Target, a CRM domain-containing protein: MLTSKQRAFLKSEAHSLKPIVQIGKNGLNDQIKTSVRNALDARELIKVTLLQNTDEDIHEVAEILEDEIGLETVLKIGRILILYKESSRKDNRKLSVKVKAI

Starting nanobody: DVQLQASGGGSVQAGGSLRLSCVASQNIFSFNRIGWYRQVPGSQRERVALIKNDEIVYAGSVEGRFTISRDNAKNSIYLQMNNLKPEDSAVYYCRAYKSQTYWGQGTQVTVSS

The site was a strongly acidic surface. Target helices supplied D30, K33, E60, E63, I64, D67 and E68, and loops added L28, N29, D55, E56, D57 and R79. Numbering runs sequentially along each chain, without an antibody scheme. Every structure and every shift in binding described here was computed, and none was checked by experiment.

The starting nanobody, the first reference, met this surface largely with positive charge. Its R33 (CDR1) formed salt bridges with target E60, E63 and D67, its K52 (CDR2) with D67, its framework R47 with E60 and E63, and its R95 (CDR3) with E60. Binder Y37, Y97, S99 and T101 added hydrogen bonds.

The first candidate, L50H, K52N and Q100R, ranked worse than the reference. Binder L50 had made no steady contact and Q100 had only grazed target L28, whereas K52 had paired with target D67. No reliable pose emerged, so losing that charge pair is only a plausible cause.

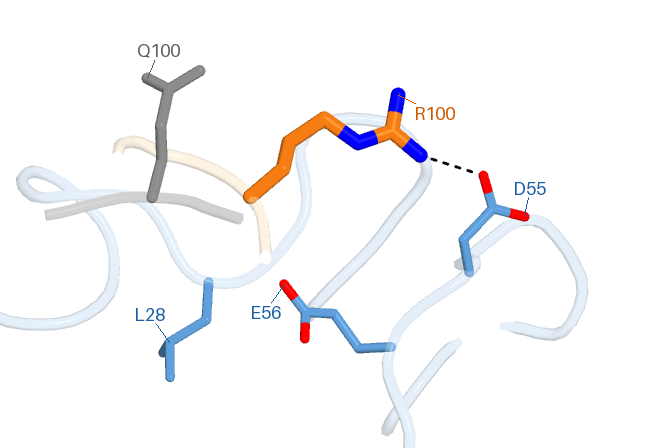
Q100R near target L28, D55 and E56, with the old side chain gray, the new one orange and target residues blue. Here and below, any dashes link polar atoms that lie close in one sampled model; the text goes by what most predictions agree on, which may be fewer bonds.

R33Y with S99K was predicted to bind more weakly, and its placement was uncertain. Tyrosine could not replace the charge that binder R33 offered the target's acidic cluster. Binder S99 had bonded to target K33 through its backbone, and a lysine there may have brought like charges together.

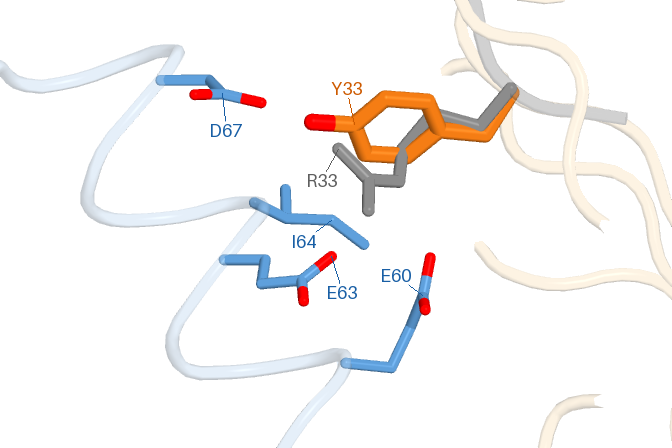
R33Y overlaid on the reference pose, with target E60, E63, I64 and D67.

Y97F and T101L together were expected to hurt. Binder Y97 had hydrogen-bonded to target K33 and E68 while resting on I64 and E68, and binder T101 had bonded to target E56. Both changes removed a hydroxyl, which may explain why no convincing complex formed.

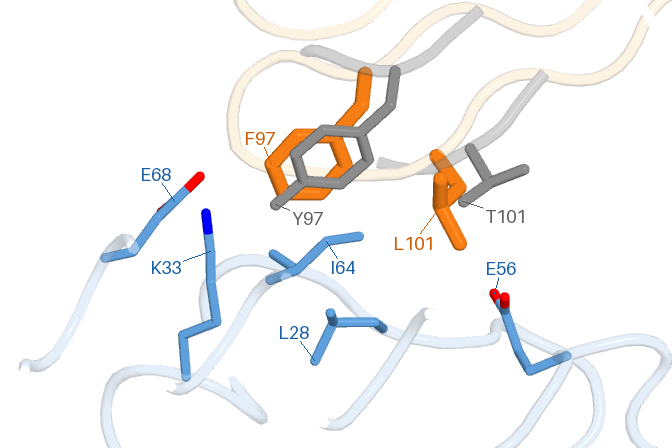
Y97F and T101L with target L28, K33, E56, I64 and E68.

Combining R33H, K52Y and Y97R ranked far worse, with no dependable pose. The binder gave up the charges that had held target E60, E63 and D67. Its new arginine at 97 might have suited target E68, but lacked the ring and would have sat near target K33.

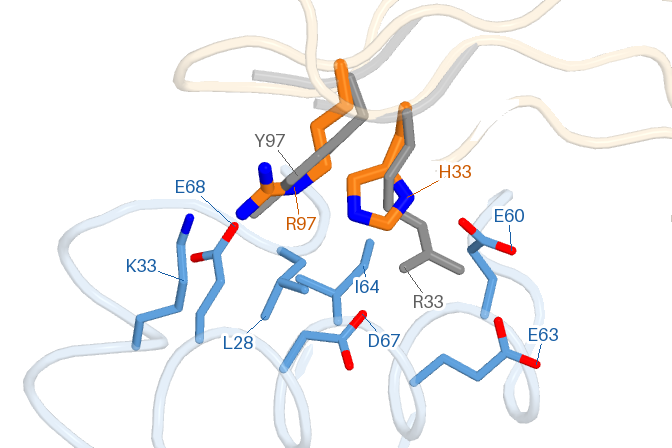
Y97R and R33H overlaid on the reference pose, with target K33, E60, E63, D67 and E68.

With R33S and S99T, the nanobody was far less likely to bind, by the model, and could not be placed with confidence. Serine is too short and uncharged to span the target's E60, E63 and D67. Threonine could in principle keep the backbone bond to target K33, making the lost arginine the likelier culprit.

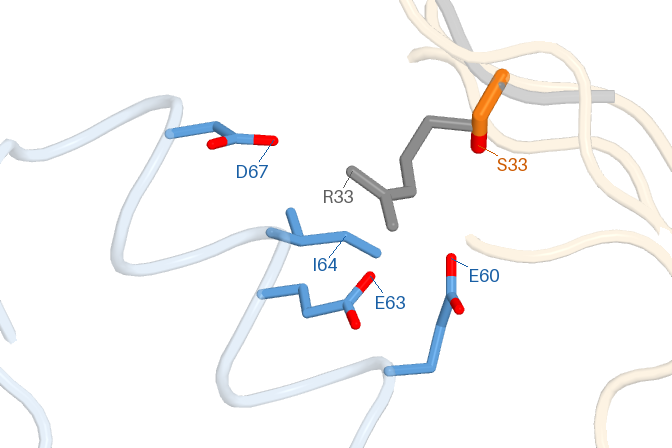
R33S overlaid on the reference pose, with target E60, E63, I64 and D67.

F29N in CDR1 and K98R in CDR3 ranked better, and both entered the reference. Neither position touched the target steadily before or after. Binder T101 newly packed against target E56, but the contacts do not otherwise explain the gain.

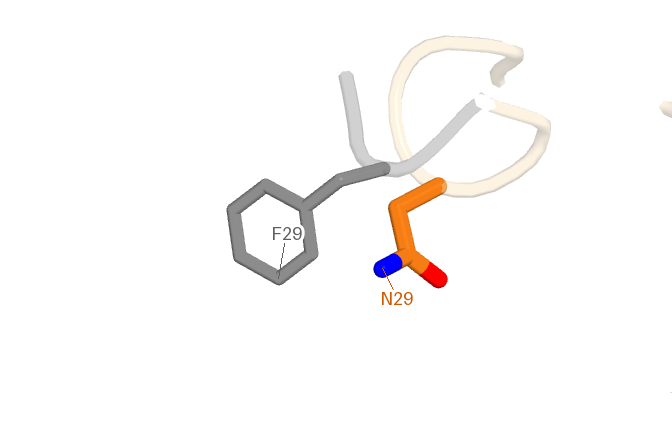
F29N, with no target residue close enough to draw.

The modelled interaction got stronger with E55K, I56L and R95Y, and all three were carried forward. The two CDR2 positions stayed out of contact, although E55K made the binder more positive. Binder R95 had by then been salt-bridged to target E56 and E60, whereas the tyrosine merely brushed E60 and I64.

Its neighbours rearranged. Binder Y37 moved its hydrogen bond from target E60 to D57, and binder L50 settled against E60. Binder K52 left target D67 and now paired with E60 and E63, while binder R47 let go of E63. Removing the arginine may have relieved crowding of positive side chains around E60, though no change was tested alone.

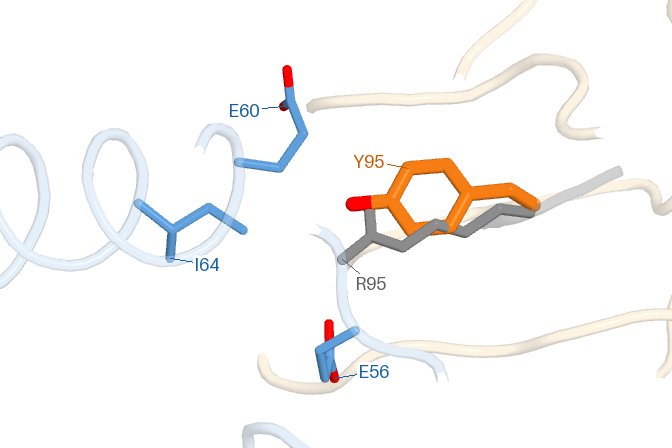
R95Y with target E56, E60 and I64.

R33N, K52H and T101R were predicted to weaken binding greatly, and left no trustworthy pose. Asparagine and a mostly neutral histidine were poor substitutes for the charges facing target E60 and E63. Binder T101 had fitted closely, bonding to target E56 and backbone to backbone with L28, so arginine may have been too bulky there.

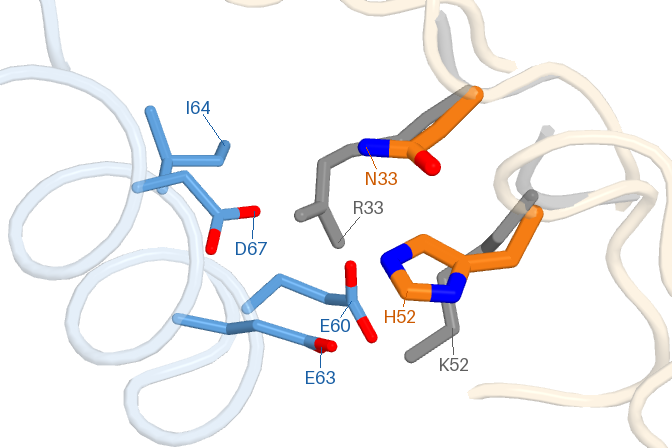
R33N and K52H overlaid on the reference pose, with target E60, E63, I64 and D67.

A chemically conservative set, R33K, L50I and Y97W, ranked far worse and yielded no settled pose. Lysine kept the charge at binder position 33 but lacked arginine's broad hydrogen-bonding head. Isoleucine altered the shape that had lain against target E60, and tryptophan lacked the hydroxyl suited to target K33 and E68. Any of these could have mattered.

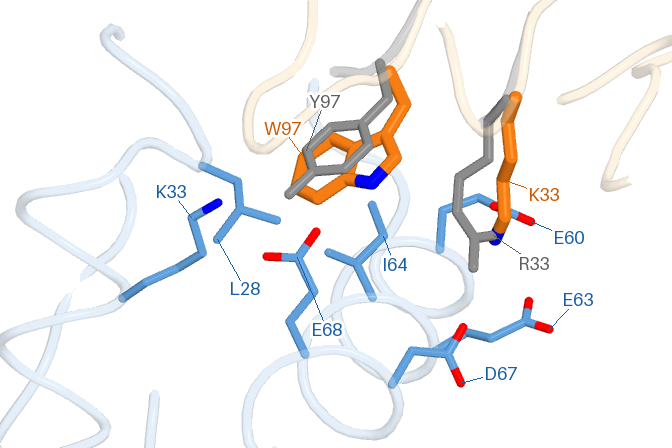
R33K and Y97W overlaid on the reference pose, with target K33, E60, E63, D67 and E68.

R33F, Y95D and Y97P were expected to hurt badly. The binder lost the arginine's salt bridges and Y97's bonds and packing, and gained an acid at a position near target E60. Proline may also have distorted CDR3, but no reliable structure was available to show it.

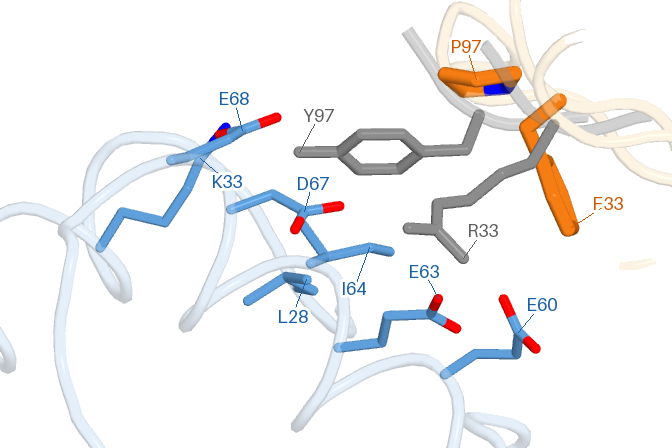
R33F and Y97P overlaid on the reference pose, with target K33, E60, E63, I64, D67 and E68.

For R33E with K52R, the modelled interaction became much weaker and the pose uncertain. Glutamate at binder position 33 would face target E60, E63 and D67, probably repelling them. Keeping a positive charge at 52 did not make up the loss.

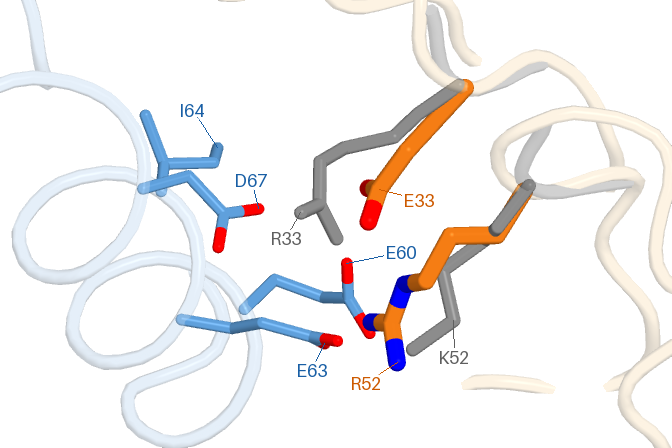
R33E and K52R overlaid on the reference pose, with target E60, E63, I64 and D67.

The pair R33Y and K52E ranked far worse, again without a credible pose. Both binder residues had been salt-bridged to target E60 and E63. Neutralizing one and reversing the other presumably turned attraction into repulsion.

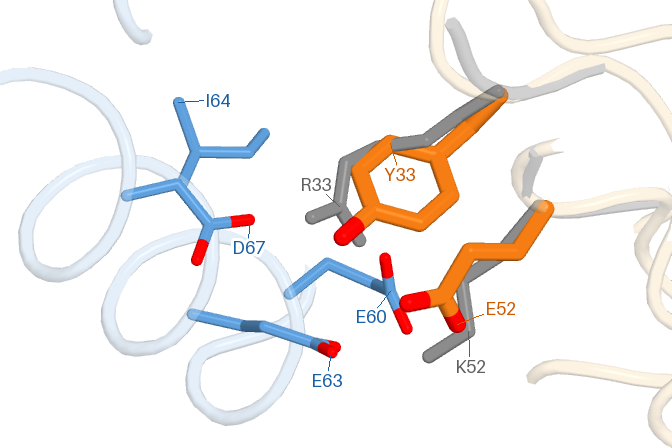
R33Y and K52E overlaid on the reference pose, with target E60, E63, I64 and D67.

I28V in CDR1 with V57E in CDR2 was predicted to bind more tightly, and became the reference. Binder position 28 made no steady contact either way. The binder's new E57, where valine had been out of contact, lay near the like charge of target E60, and binder R47 lost its salt bridge to E60. These contacts do not account for the improvement.

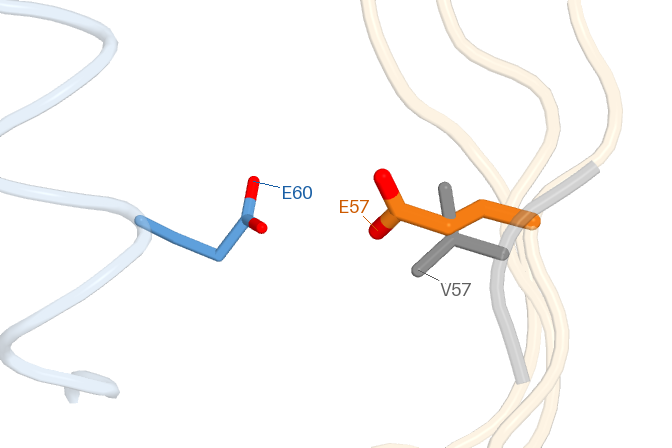
V57E with target E60.

K52Y and S99Y made binding much less likely, by the model, with no clear placement. Binder K52's salt bridges to target E60 and E63 were no longer possible. A large ring at binder 99 may also have disturbed the backbone's approach to target K33.

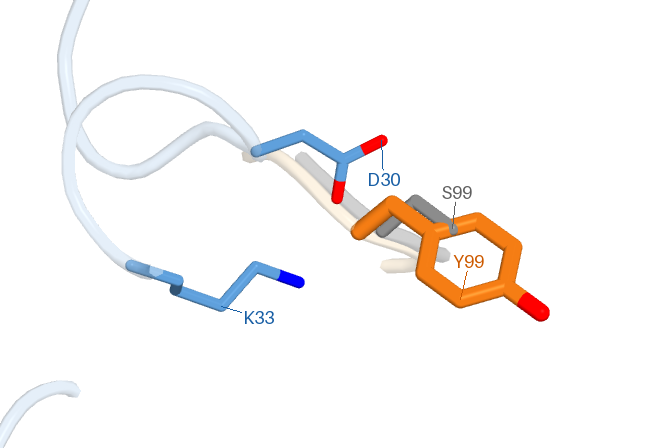
S99Y overlaid on the reference pose, with target D30 and K33.

N29S, Y95R and R98K ranked far worse. Binder positions 29 and 98 remained out of contact. In place of tyrosine's light touch, R95 restored salt bridges to target E56 and E60, and binder R47 regained E60 and E63. However, binder Y37 swung from target D57 back to E60, and binder R45 stopped packing on target D55. Extra salt bridges thus did not mean a better prediction.

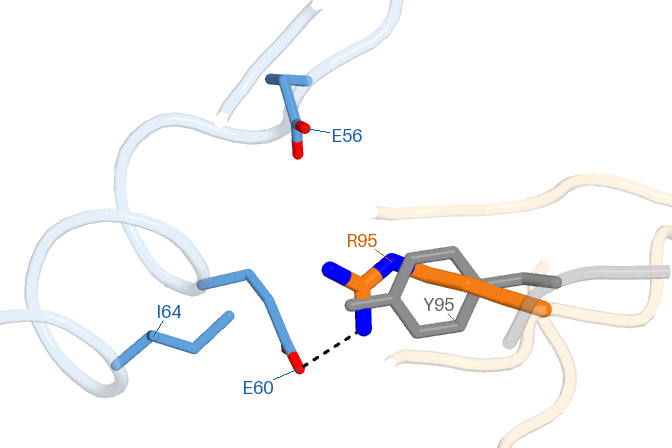
Y95R with target E56, E60 and I64.

Y95D with Y97W was expected to hurt severely, and gave no firm pose. Aspartate probably sat badly near target E60. Binder Y97 had been nestled against target L28, I64 and E68 while bonding to K33 and E68, a fit that the larger tryptophan may not have matched.

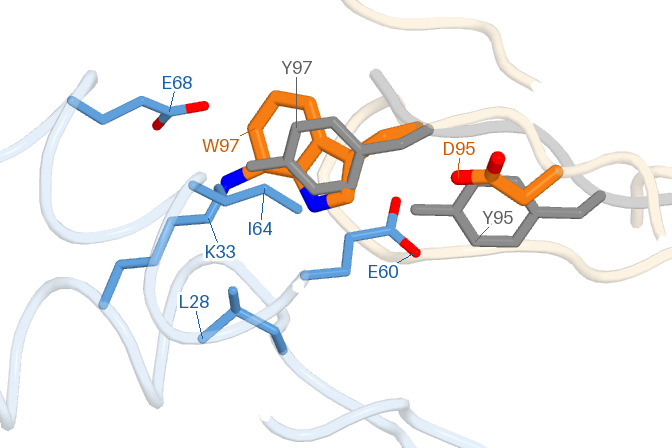
Y97W and Y95D with target L28, K33, E60, I64 and E68.

N29S and Y95R, this time leaving R98 in place, were predicted to bind far more weakly, so the earlier drop had not required R98K. Binder R95 and R47 regained the same salt bridges, while binder Y37 again left target D57 for E60 and binder L50 lost its packing on E60. The arginine seemed to pull the interface toward a poorer arrangement, although the non-contacting N29S could not be excluded.

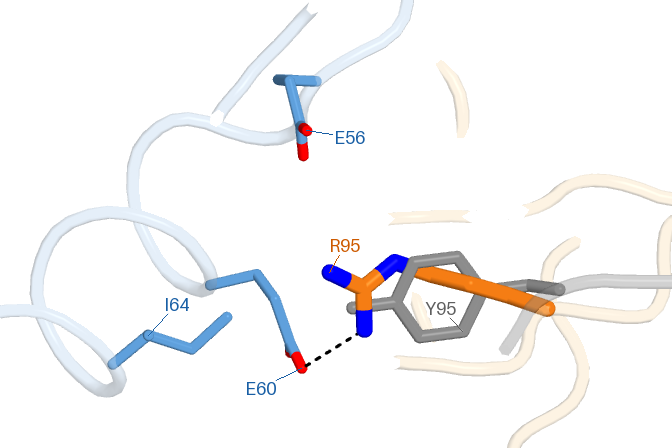
Y95R beside target E56, E60 and I64.

Y97A and T101I ranked far worse and could not be positioned reliably. Alanine removed the binder ring that had covered target L28, I64 and E68, along with its hydrogen bonds. Isoleucine kept threonine's branching but had no hydroxyl for target E56.

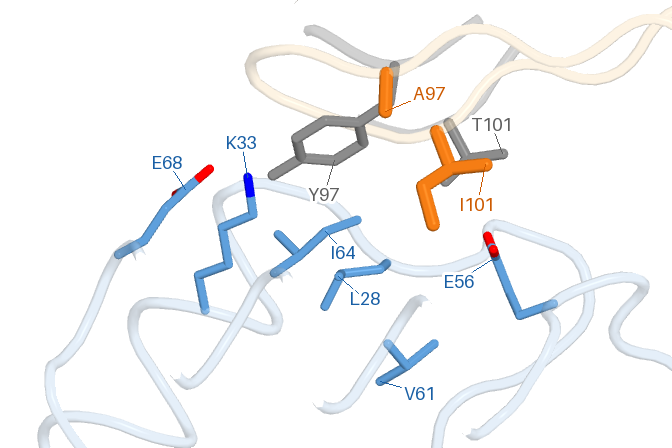
T101I and Y97A with target L28, K33, E56, I64 and E68.

With K52E and Q100Y, the modelled interaction weakened sharply and the pose was unresolved. Glutamate put a negative charge where binder K52 had paired with target E60 and E63, a likely source of repulsion. Binder Q100 had rested against target N29, and the tyrosine's share of the loss is unknown.

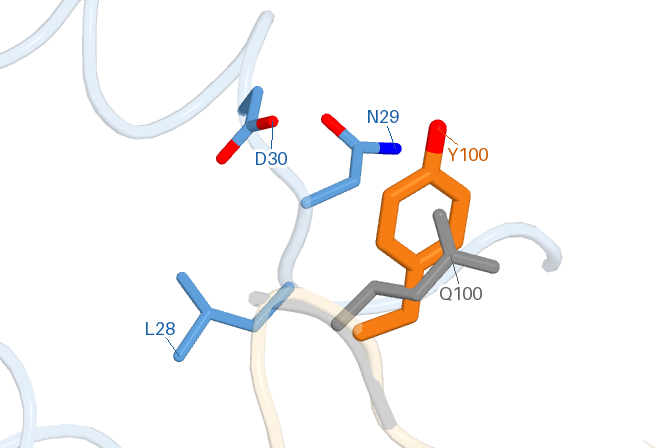
Q100Y overlaid on the reference pose, with target L28, N29 and D30.

The best design carried I28V, F29N, E55K, I56L, V57E, R95Y and K98R. It ranked far better than the start, although its predicted interface was only moderately confident.

Final nanobody: DVQLQASGGGSVQAGGSLRLSCVASQNVNSFNRIGWYRQVPGSQRERVALIKNDKLEYAGSVEGRFTISRDNAKNSIYLQMNNLKPEDSAVYYCYAYRSQTYWGQGTQVTVSS

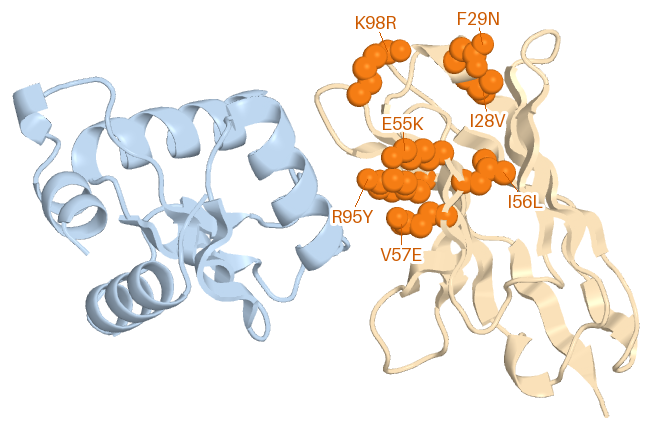
The final complex, with the target pale blue, the binder pale orange and the changed side chains as orange spheres.

For this target, the predictions favored binder R33 reaching across target E60, E63 and D67, with binder K52 supporting it at E60 and E63. They favored tyrosine at 97, whose ring covered target L28 and I64 while it bonded to K33 and E68. Small polar residues suited binder 99 and 101, against target K33, L28 and E56. A neutral tyrosine at 95 went with better rankings, and with binder Y37 on target D57 and L50 on E60. Binder R45 and W103 lay against target D55, and binder Q100 against target N29.

The predictions argued against replacing R33, K52 or Y97, even with similar residues, against acids at 33, 52 or 95, and against larger side chains at 99 or 101. Nor did they reward positive charge everywhere, since designs restoring R95 fared poorly and one adding binder E57 improved. Because changes always came in groups, each single-position preference remains an inference.